# A minibinder at an aspartate-bearing loop of gamma-glutamylaminecyclotransferase

An aspartate, set in a loop between a proline and a methionine, marked this site on gamma-glutamylaminecyclotransferase from sea turtles (Chelonioidea). A 76-residue minibinder was varied against it, and each candidate was compared with the running best. All structures and binding effects described here were predicted, and none was measured.

Target sequence: MARVFVYGTLKKGQPNYQHMLNGTHGTAKFQGRGRTVEKYPLVITGKYNIPFLLNIPGTGHHVTGEIYSVDDQMLQFLDEFEGCPDMYQRTPVRLEVVEWEDKSSAPEERPAVNSIIECFVYSTTTYQPAWINLPYYDNYDSLGNHGLHYVLRESRD

Starting binder: QSNVERVVRRLGLSPADRREMIRFLRRELRRYRRILGMPPLPEDEDYEDDNRPLPPHLRAVIHRNPDRFAPFQPLQ

Folding the sequences together gives this model.
């Protein structure tokens, strides 16, 4: 099992969340929520309003998101879904735990709120230089006040 | 290894069909990266696009596997 931090369209209530629930991909179990220890630029850009976490720690915000435990099959699916390594890269990220909701482990084995854990995240080092000048977000919502609604892959012309 | 090669390897295609699928998906990845404003991948620096359409039997493979090919879905 691996821990994966999702900050974008794979979060609950976001356009691609269904893929986290689809058992044909493998198993993903919601564990809790966290925020990045380092600051990162999280931008929404391109024709399809895709959220990109830019792997340039030190700029932007402490990004909030969701923590999932995934089996090897689901991890392989997520790598393919995120186009790794061609589009995003899967790298370690340090998170401060905001909330822990997984009750399957003993209480003493659950990470404490405010503790630091390590997860995998999908971020990119390949981006247009102009993206650094876009608005930075600490929390992604496809229907947020920015008006940049995500275009589902299935809906693209 | 690239996502193109990973995805194609699991399809069980003949060697000729595998080469055609890789050619097509590399082209689509290059186009998609350009639309997003991303720089070309190093392996694509000397590559020239081949615009031959994907044979119908290989297009059917894509249609039967939507989740696997989601990152490569053609814009047109």

The aspartate, target D86, lay against binder helices 1 and 2. Helix 1 also met target E80, helix 2 covered target Y48 and M87, and helix 4 reached target H25 and F81.

## The chain ends and helices 1 and 4

The first candidate, L75Q, changed a leucine in the binder's tail that grazed target Y48 and D157. It scored about level with the starting design and was not kept. The model could not place it reliably, so the glutamine's contacts were unknown.

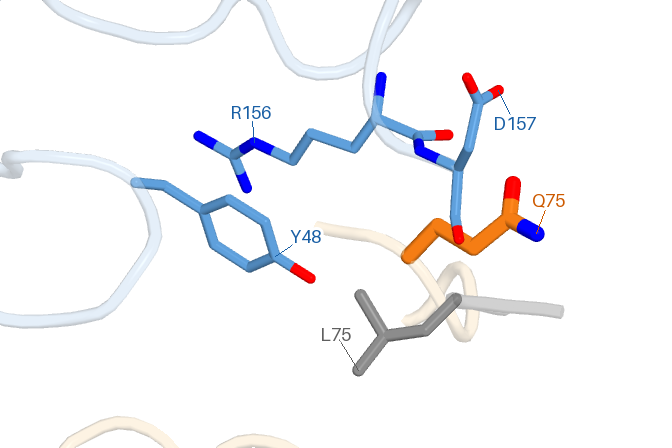
L75Q near target Y48, R156 and D157, with the old side chain in gray, the new one in orange and target residues in blue. Here and below, any dashes link polar atoms that lie close in one sampled model; only those that persist from model to model count as bonds in the text.

At the binder's other end, S2R replaced a serine in light contact with target P85 and D86. Predicted affinity was lower, and the serine stayed. Arginine can pair with aspartate, but no dependable structure emerged to show such a pair.

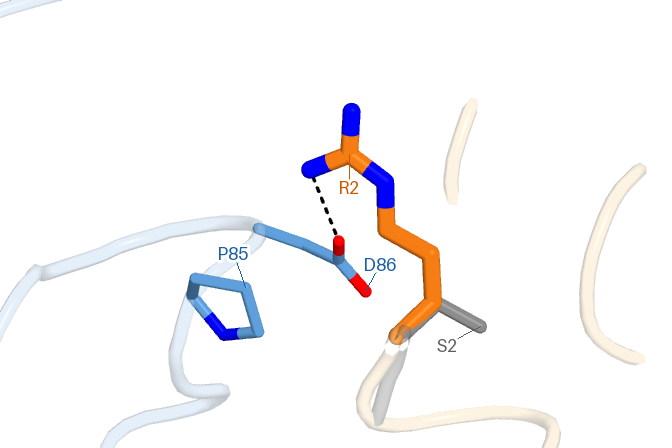
S2R beside target P85 and D86.

D67S/P71A/L75Q combined the tail mutation with two in helix 4, where binder D67 had rested on target H25 and binder P71 on target F81. The set was predicted to boost binding and became the running best. The serine only brushed target H19, H25 and F77, the alanine skimmed target E80, F81, G83 and R153, and the glutamine had no lasting partner. Binder Q73, however, now lay against target R153, suggesting that helix 4 had settled differently.

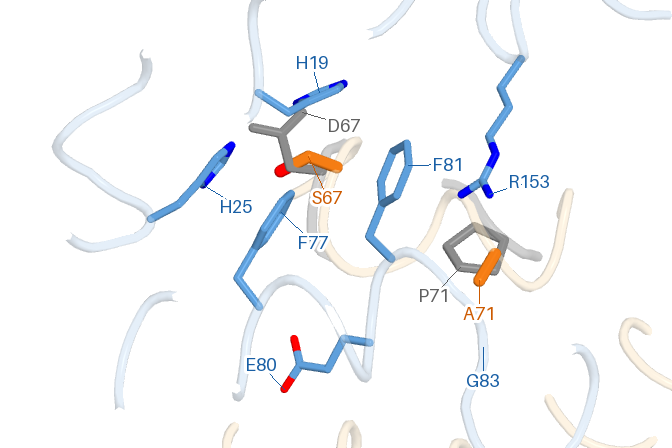
P71A and D67S with target H19, H25, F77, E80, F81 and R153.

In N3W/V7I/R52E, the original asparagine had touched target G83 and hydrogen-bonded to the target's E80 backbone and, through its own backbone, to target D86. The valine had leaned on target E80, while the arginine made no regular contact. The candidate scored below the running best and was dropped. Tryptophan kept the G83 and D86 contacts, but neither helix 1 position still held E80, perhaps because the larger side chains fitted poorly.

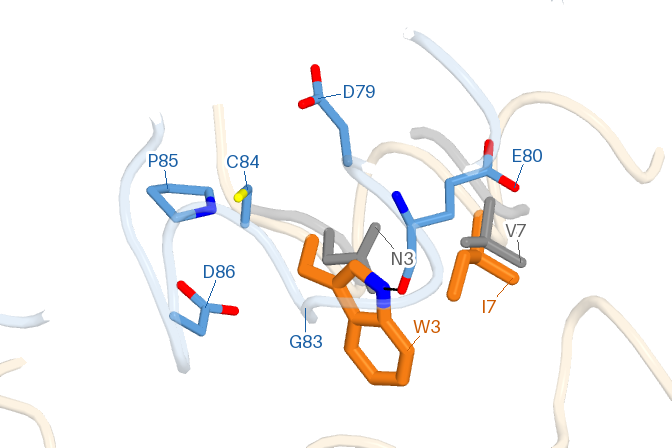
N3W and V7I with target E80, G83 and D86.

A71P restored proline in place of the binder alanine lying lightly against target F81 and its neighbors. By the model, this candidate was far less likely to bind, and it had no trustworthy placement. Proline restricts the backbone and lacks an amide hydrogen, so it may have distorted helix 4. The reversal suggested that alanine, which stayed, had contributed to the earlier gain.

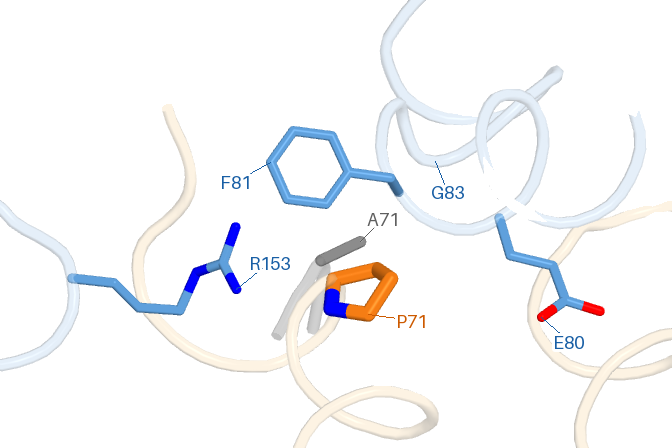
A71P among target E80, F81, G83 and R153.

## Helix 2 and the flanking contacts

Y32R removed a helix 2 tyrosine that nestled against target Y48 and M87 and hydrogen-bonded to target R156. Predicted affinity was much lower, so the tyrosine remained. No reliable complex was obtained, but arginine would plausibly sacrifice aromatic packing while bringing positive charge toward R156.

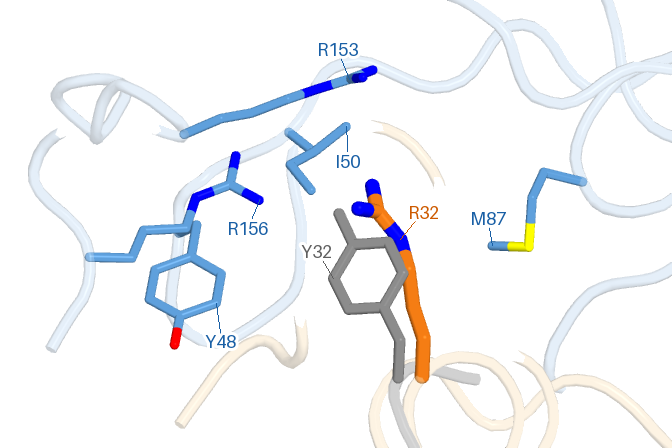
Y32R with target Y48, M87, R153 and R156.

S2Y/R10Y/G37H altered the serine beside target D86, a helix 1 arginine that touched target Q76 and paired with target E80, and a loop glycine grazing target Q128. It scored far below the running best and was discarded, its position on the target uncertain. Losing the salt bridge was one possible cause, although the three mutations could not be separated.

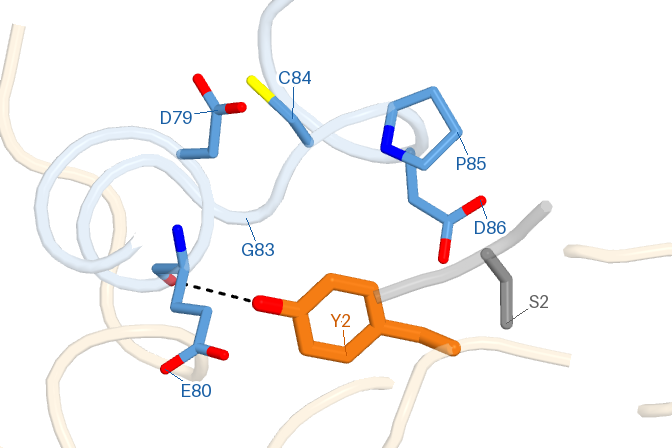
S2Y with target D79, E80 and G83 through D86.

Q73M exchanged a helix 4 glutamine that lay against target R153 and R156 and hydrogen-bonded to the latter. The mutation was predicted to diminish binding and was set aside. Methionine found no stable partner, which suggested that these arginines were better served by an amide able to accept hydrogen bonds.

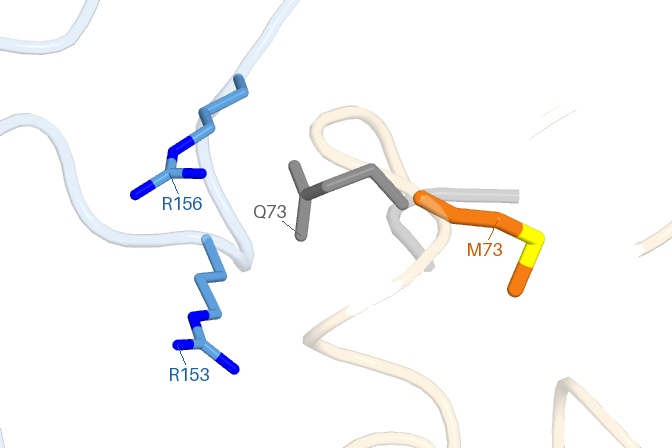
Q73M near target R153 and R156.

L29I swapped the helix 2 leucine resting on target D86 for its isomer. The model judged binding far less likely, and leucine was retained. Without a credible bound structure the cause remained an inference: isoleucine branches closer to the backbone, which could spoil a close fit.

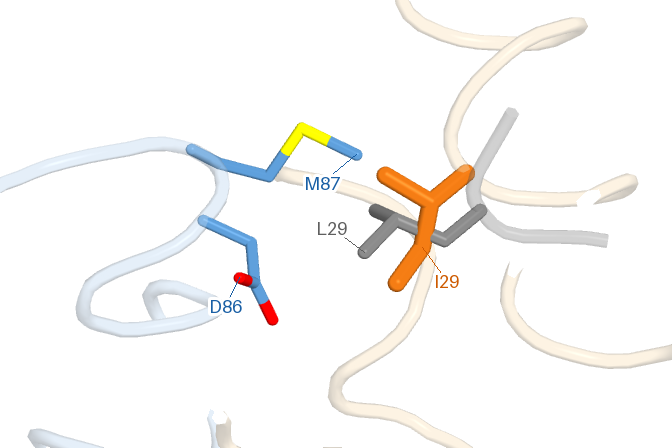
L29I beside target D86 and M87.

N3R/G37R/Q73F replaced the asparagine bonded to target E80 and D86, the glycine near target Q128, and the glutamine bonded to target R156. Predicted affinity fell steeply, and none of the mutations was kept. The binding geometry was unresolved, though added bulk and the loss of polar amides could both have played a part.

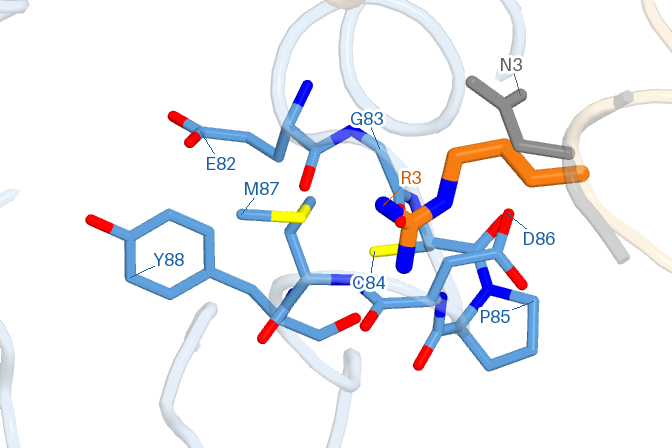
N3R, laid onto the earlier design's pose, with target E82 through Y88.

## Around the aspartate loop and out to the tail

N3V changed only the helix 1 asparagine that touched target G83 and bonded to target E80 and D86. It scored above the running best and took its place. Valine gave up the E80 bond but sat against G83 and D86, keeping the backbone bond to D86. Binder A70 gained contacts with target F81 and R153, while binder Q73 lost its packing against R153. A compact nonpolar group apparently suited the surface beside the target's glycine.

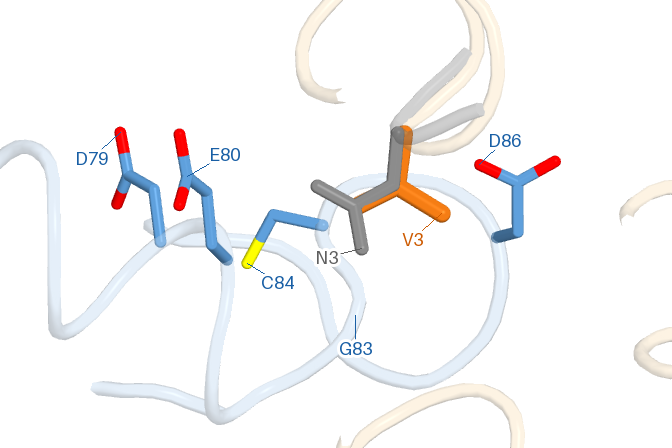
N3V with target E80, G83, C84 and D86.

V3Y/R34A/I35E replaced that valine, a helix 2 arginine without a regular partner, and an isoleucine lying against target K47 and Y48. The combination was predicted to diminish binding greatly and was rejected. Tyrosine reached further, to target E80 and C84, and glutamate hydrogen-bonded to target Y48, yet binder S2 lost a bond to target D86 and binder A70 its packing against target F81 and R153. The large ring may have displaced the binder.

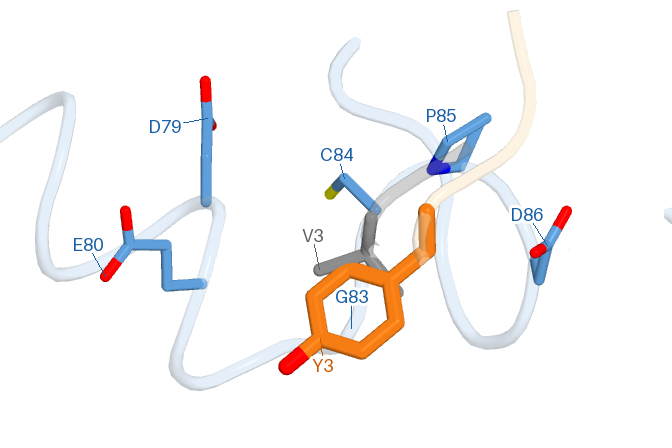
V3Y with target E80, G83, C84 and D86.

P74G removed a tail proline that had no persistent contact with the target. Predicted affinity was essentially unchanged, and the running best stood. Glycine brushed target Y48, while binder Q73 lost its hydrogen bond to target R156. Added flexibility seemed to bring no net benefit here.

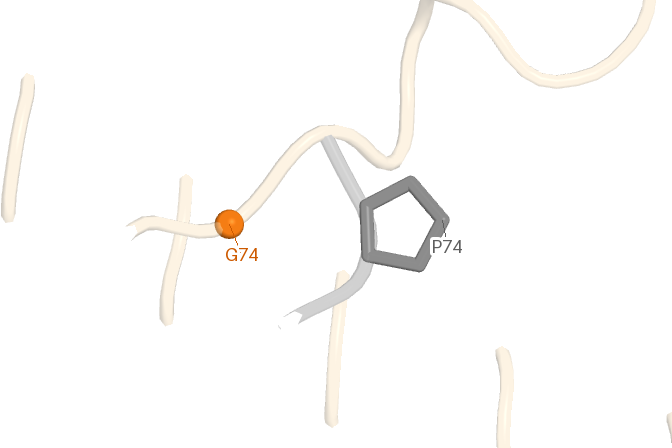
P74G, with the old binder laid onto the new pose and no target residue close enough to draw.

R10T/R33Y/L41M changed the arginine paired with target E80, a helix 2 arginine that bonded to the target's D86 backbone and lay along target M87, and a loop leucine touching D86. By the model, the candidate was much less likely to bind, and it went no further. It could not be positioned with confidence. Neither threonine nor tyrosine reproduces arginine's positive charge, a likely handicap on this acidic surface.

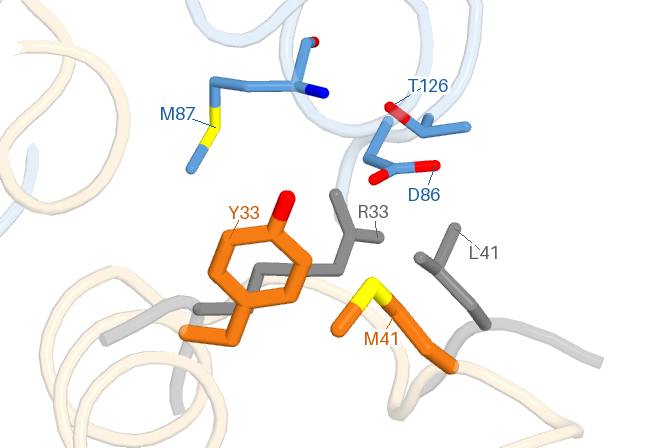
R33Y and L41M with target D86, M87 and T126.

S2R/I35E/P74G brought together three mutations already seen. The serine had been hydrogen-bonded to target D86, the isoleucine had rested on target K47 and Y48, and the proline had been unengaged. Predicted affinity was higher, and all three were carried forward. Arginine formed a salt bridge with D86, glutamate formed one with K47, and the glycine backbone bonded to target R156. Binder L36 shifted from target I50 to target Q128 and W131. Charge pairing probably helped, but context evidently mattered, since none of these mutations had brought a gain before.

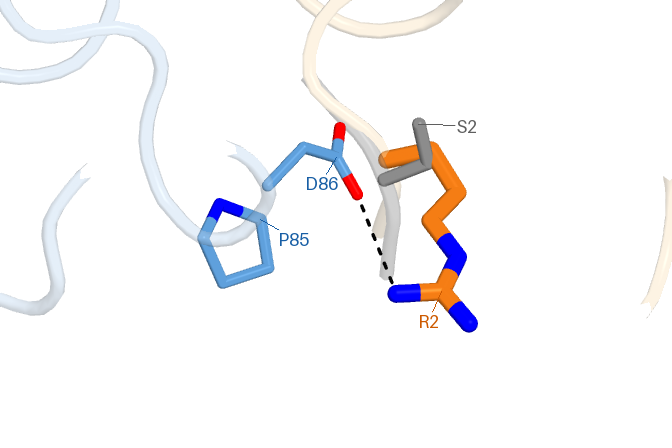
S2R beside target P85 and D86.

V4A shortened a helix 1 valine that only skirted target D86. The candidate scored far below the running best, with no convincing placement, and valine stayed. So faint a contact did not explain the loss; the valine may have supported the binder's own fold.

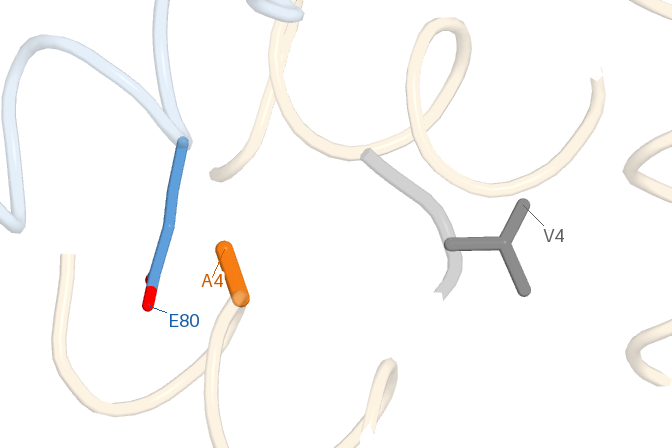
V4A, laid onto the earlier design's pose, with target E80.

## Helices 2 and 4

R18E/R33K/N51G altered two binder residues with no settled target contact, along with the arginine that held the target's D86 backbone and M87. It was predicted to diminish binding and was not adopted. Lysine only grazed those partners, and binder L36 left target Q128 and W131 for Y48. Positive charge alone seemed insufficient at position 33, though the accompanying mutations may have contributed.

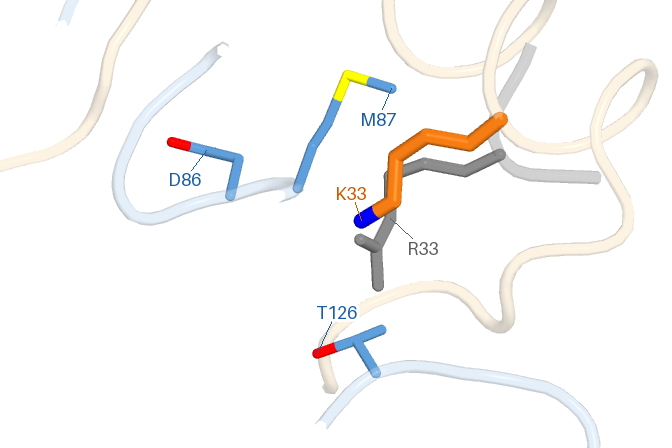
R33K with target D86, M87 and T126.

F24Y added a hydroxyl to a helix 2 phenylalanine that made no sustained contact with the target. This candidate was more likely to bind, by the model, and became the running best. Tyrosine likewise had no target partner, but binder E28 gained a salt bridge with target R153, and binder Q73 and Q75 settled against target R153 and L152, respectively. Backbone bonds to target R156 were lost. The benefit was presumably indirect, arising from how the binder presented helix 2 and its tail.

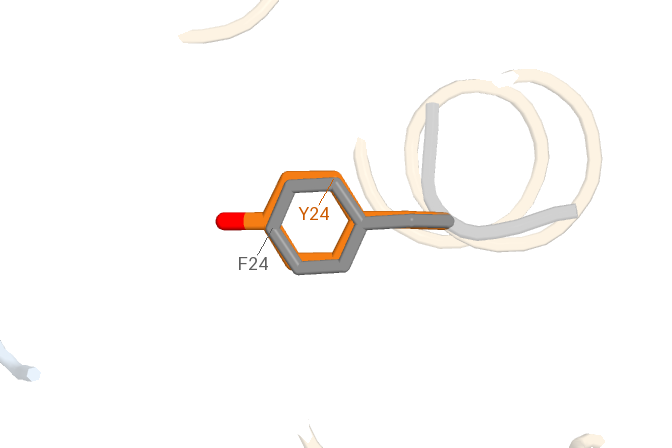
F24Y, with no target residue near enough to be shown.

F72Y added a hydroxyl to a helix 4 phenylalanine whose backbone bonded to target R153. Predicted affinity was far lower, and phenylalanine was kept. The backbone bond disappeared, and in helix 1, binder R6 and R10 lost packing against target E80. The hydroxyl may have disturbed the arrangement of the binder's helices.

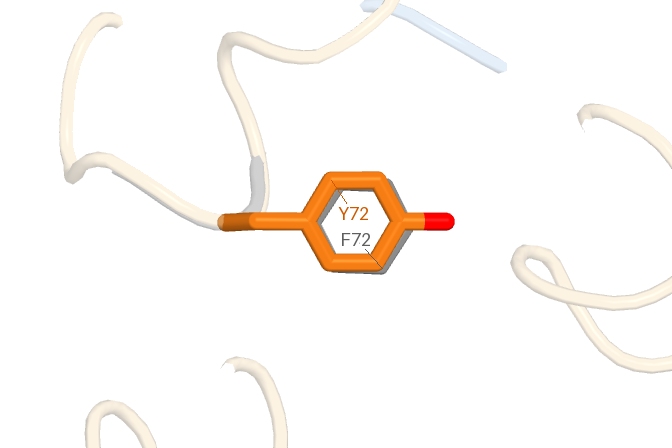
F72Y, with no target residue within drawing distance.

## What the site favored

The overall best was the F24Y candidate, which carried S2R/N3V/F24Y/I35E/D67S/P71A/P74G/L75Q. It scored far above the starting design, and its interface was modelled with confidence.

Final binder: QRVVERVVRRLGLSPADRREMIRYLRRELRRYRRELGMPPLPEDEDYEDDNRPLPPHLRAVIHRNPSRFAAFQGQQ

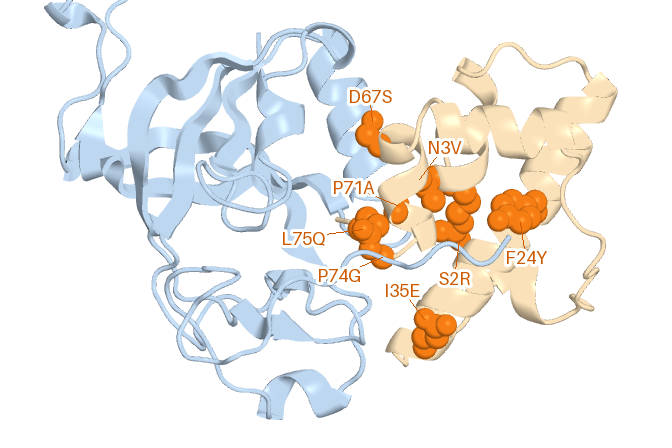
The final complex, with the target pale blue, the binder pale orange and side chains that differ from the start as orange spheres.

The predictions favored a binder that surrounded target D86 and M87, with a compact valine at position 3, leucine at 29, tyrosine at 32 and arginine at 33. Complementary charges bordered this center: binder R2 paired with target D86, binder R6 with target D79, and binder R10 and R68 with target E80, while binder E28 and E35 met target R153 and K47. Nonpolar binder L36 and M38 covered target W131. Near target F81 and R153, the model preferred alanine at binder position 71 and glutamine at 73.

The single mutations to avoid, by the predictions, were the binder's V4A, L29I, Y32R, A71P, F72Y and Q73M. Large residues at position 3 and replacements of binder R10 or R33 also fared poorly, although they were tried only in combinations. Side chains with little direct contact still mattered, as the model favored tyrosine at position 24 but phenylalanine at 72.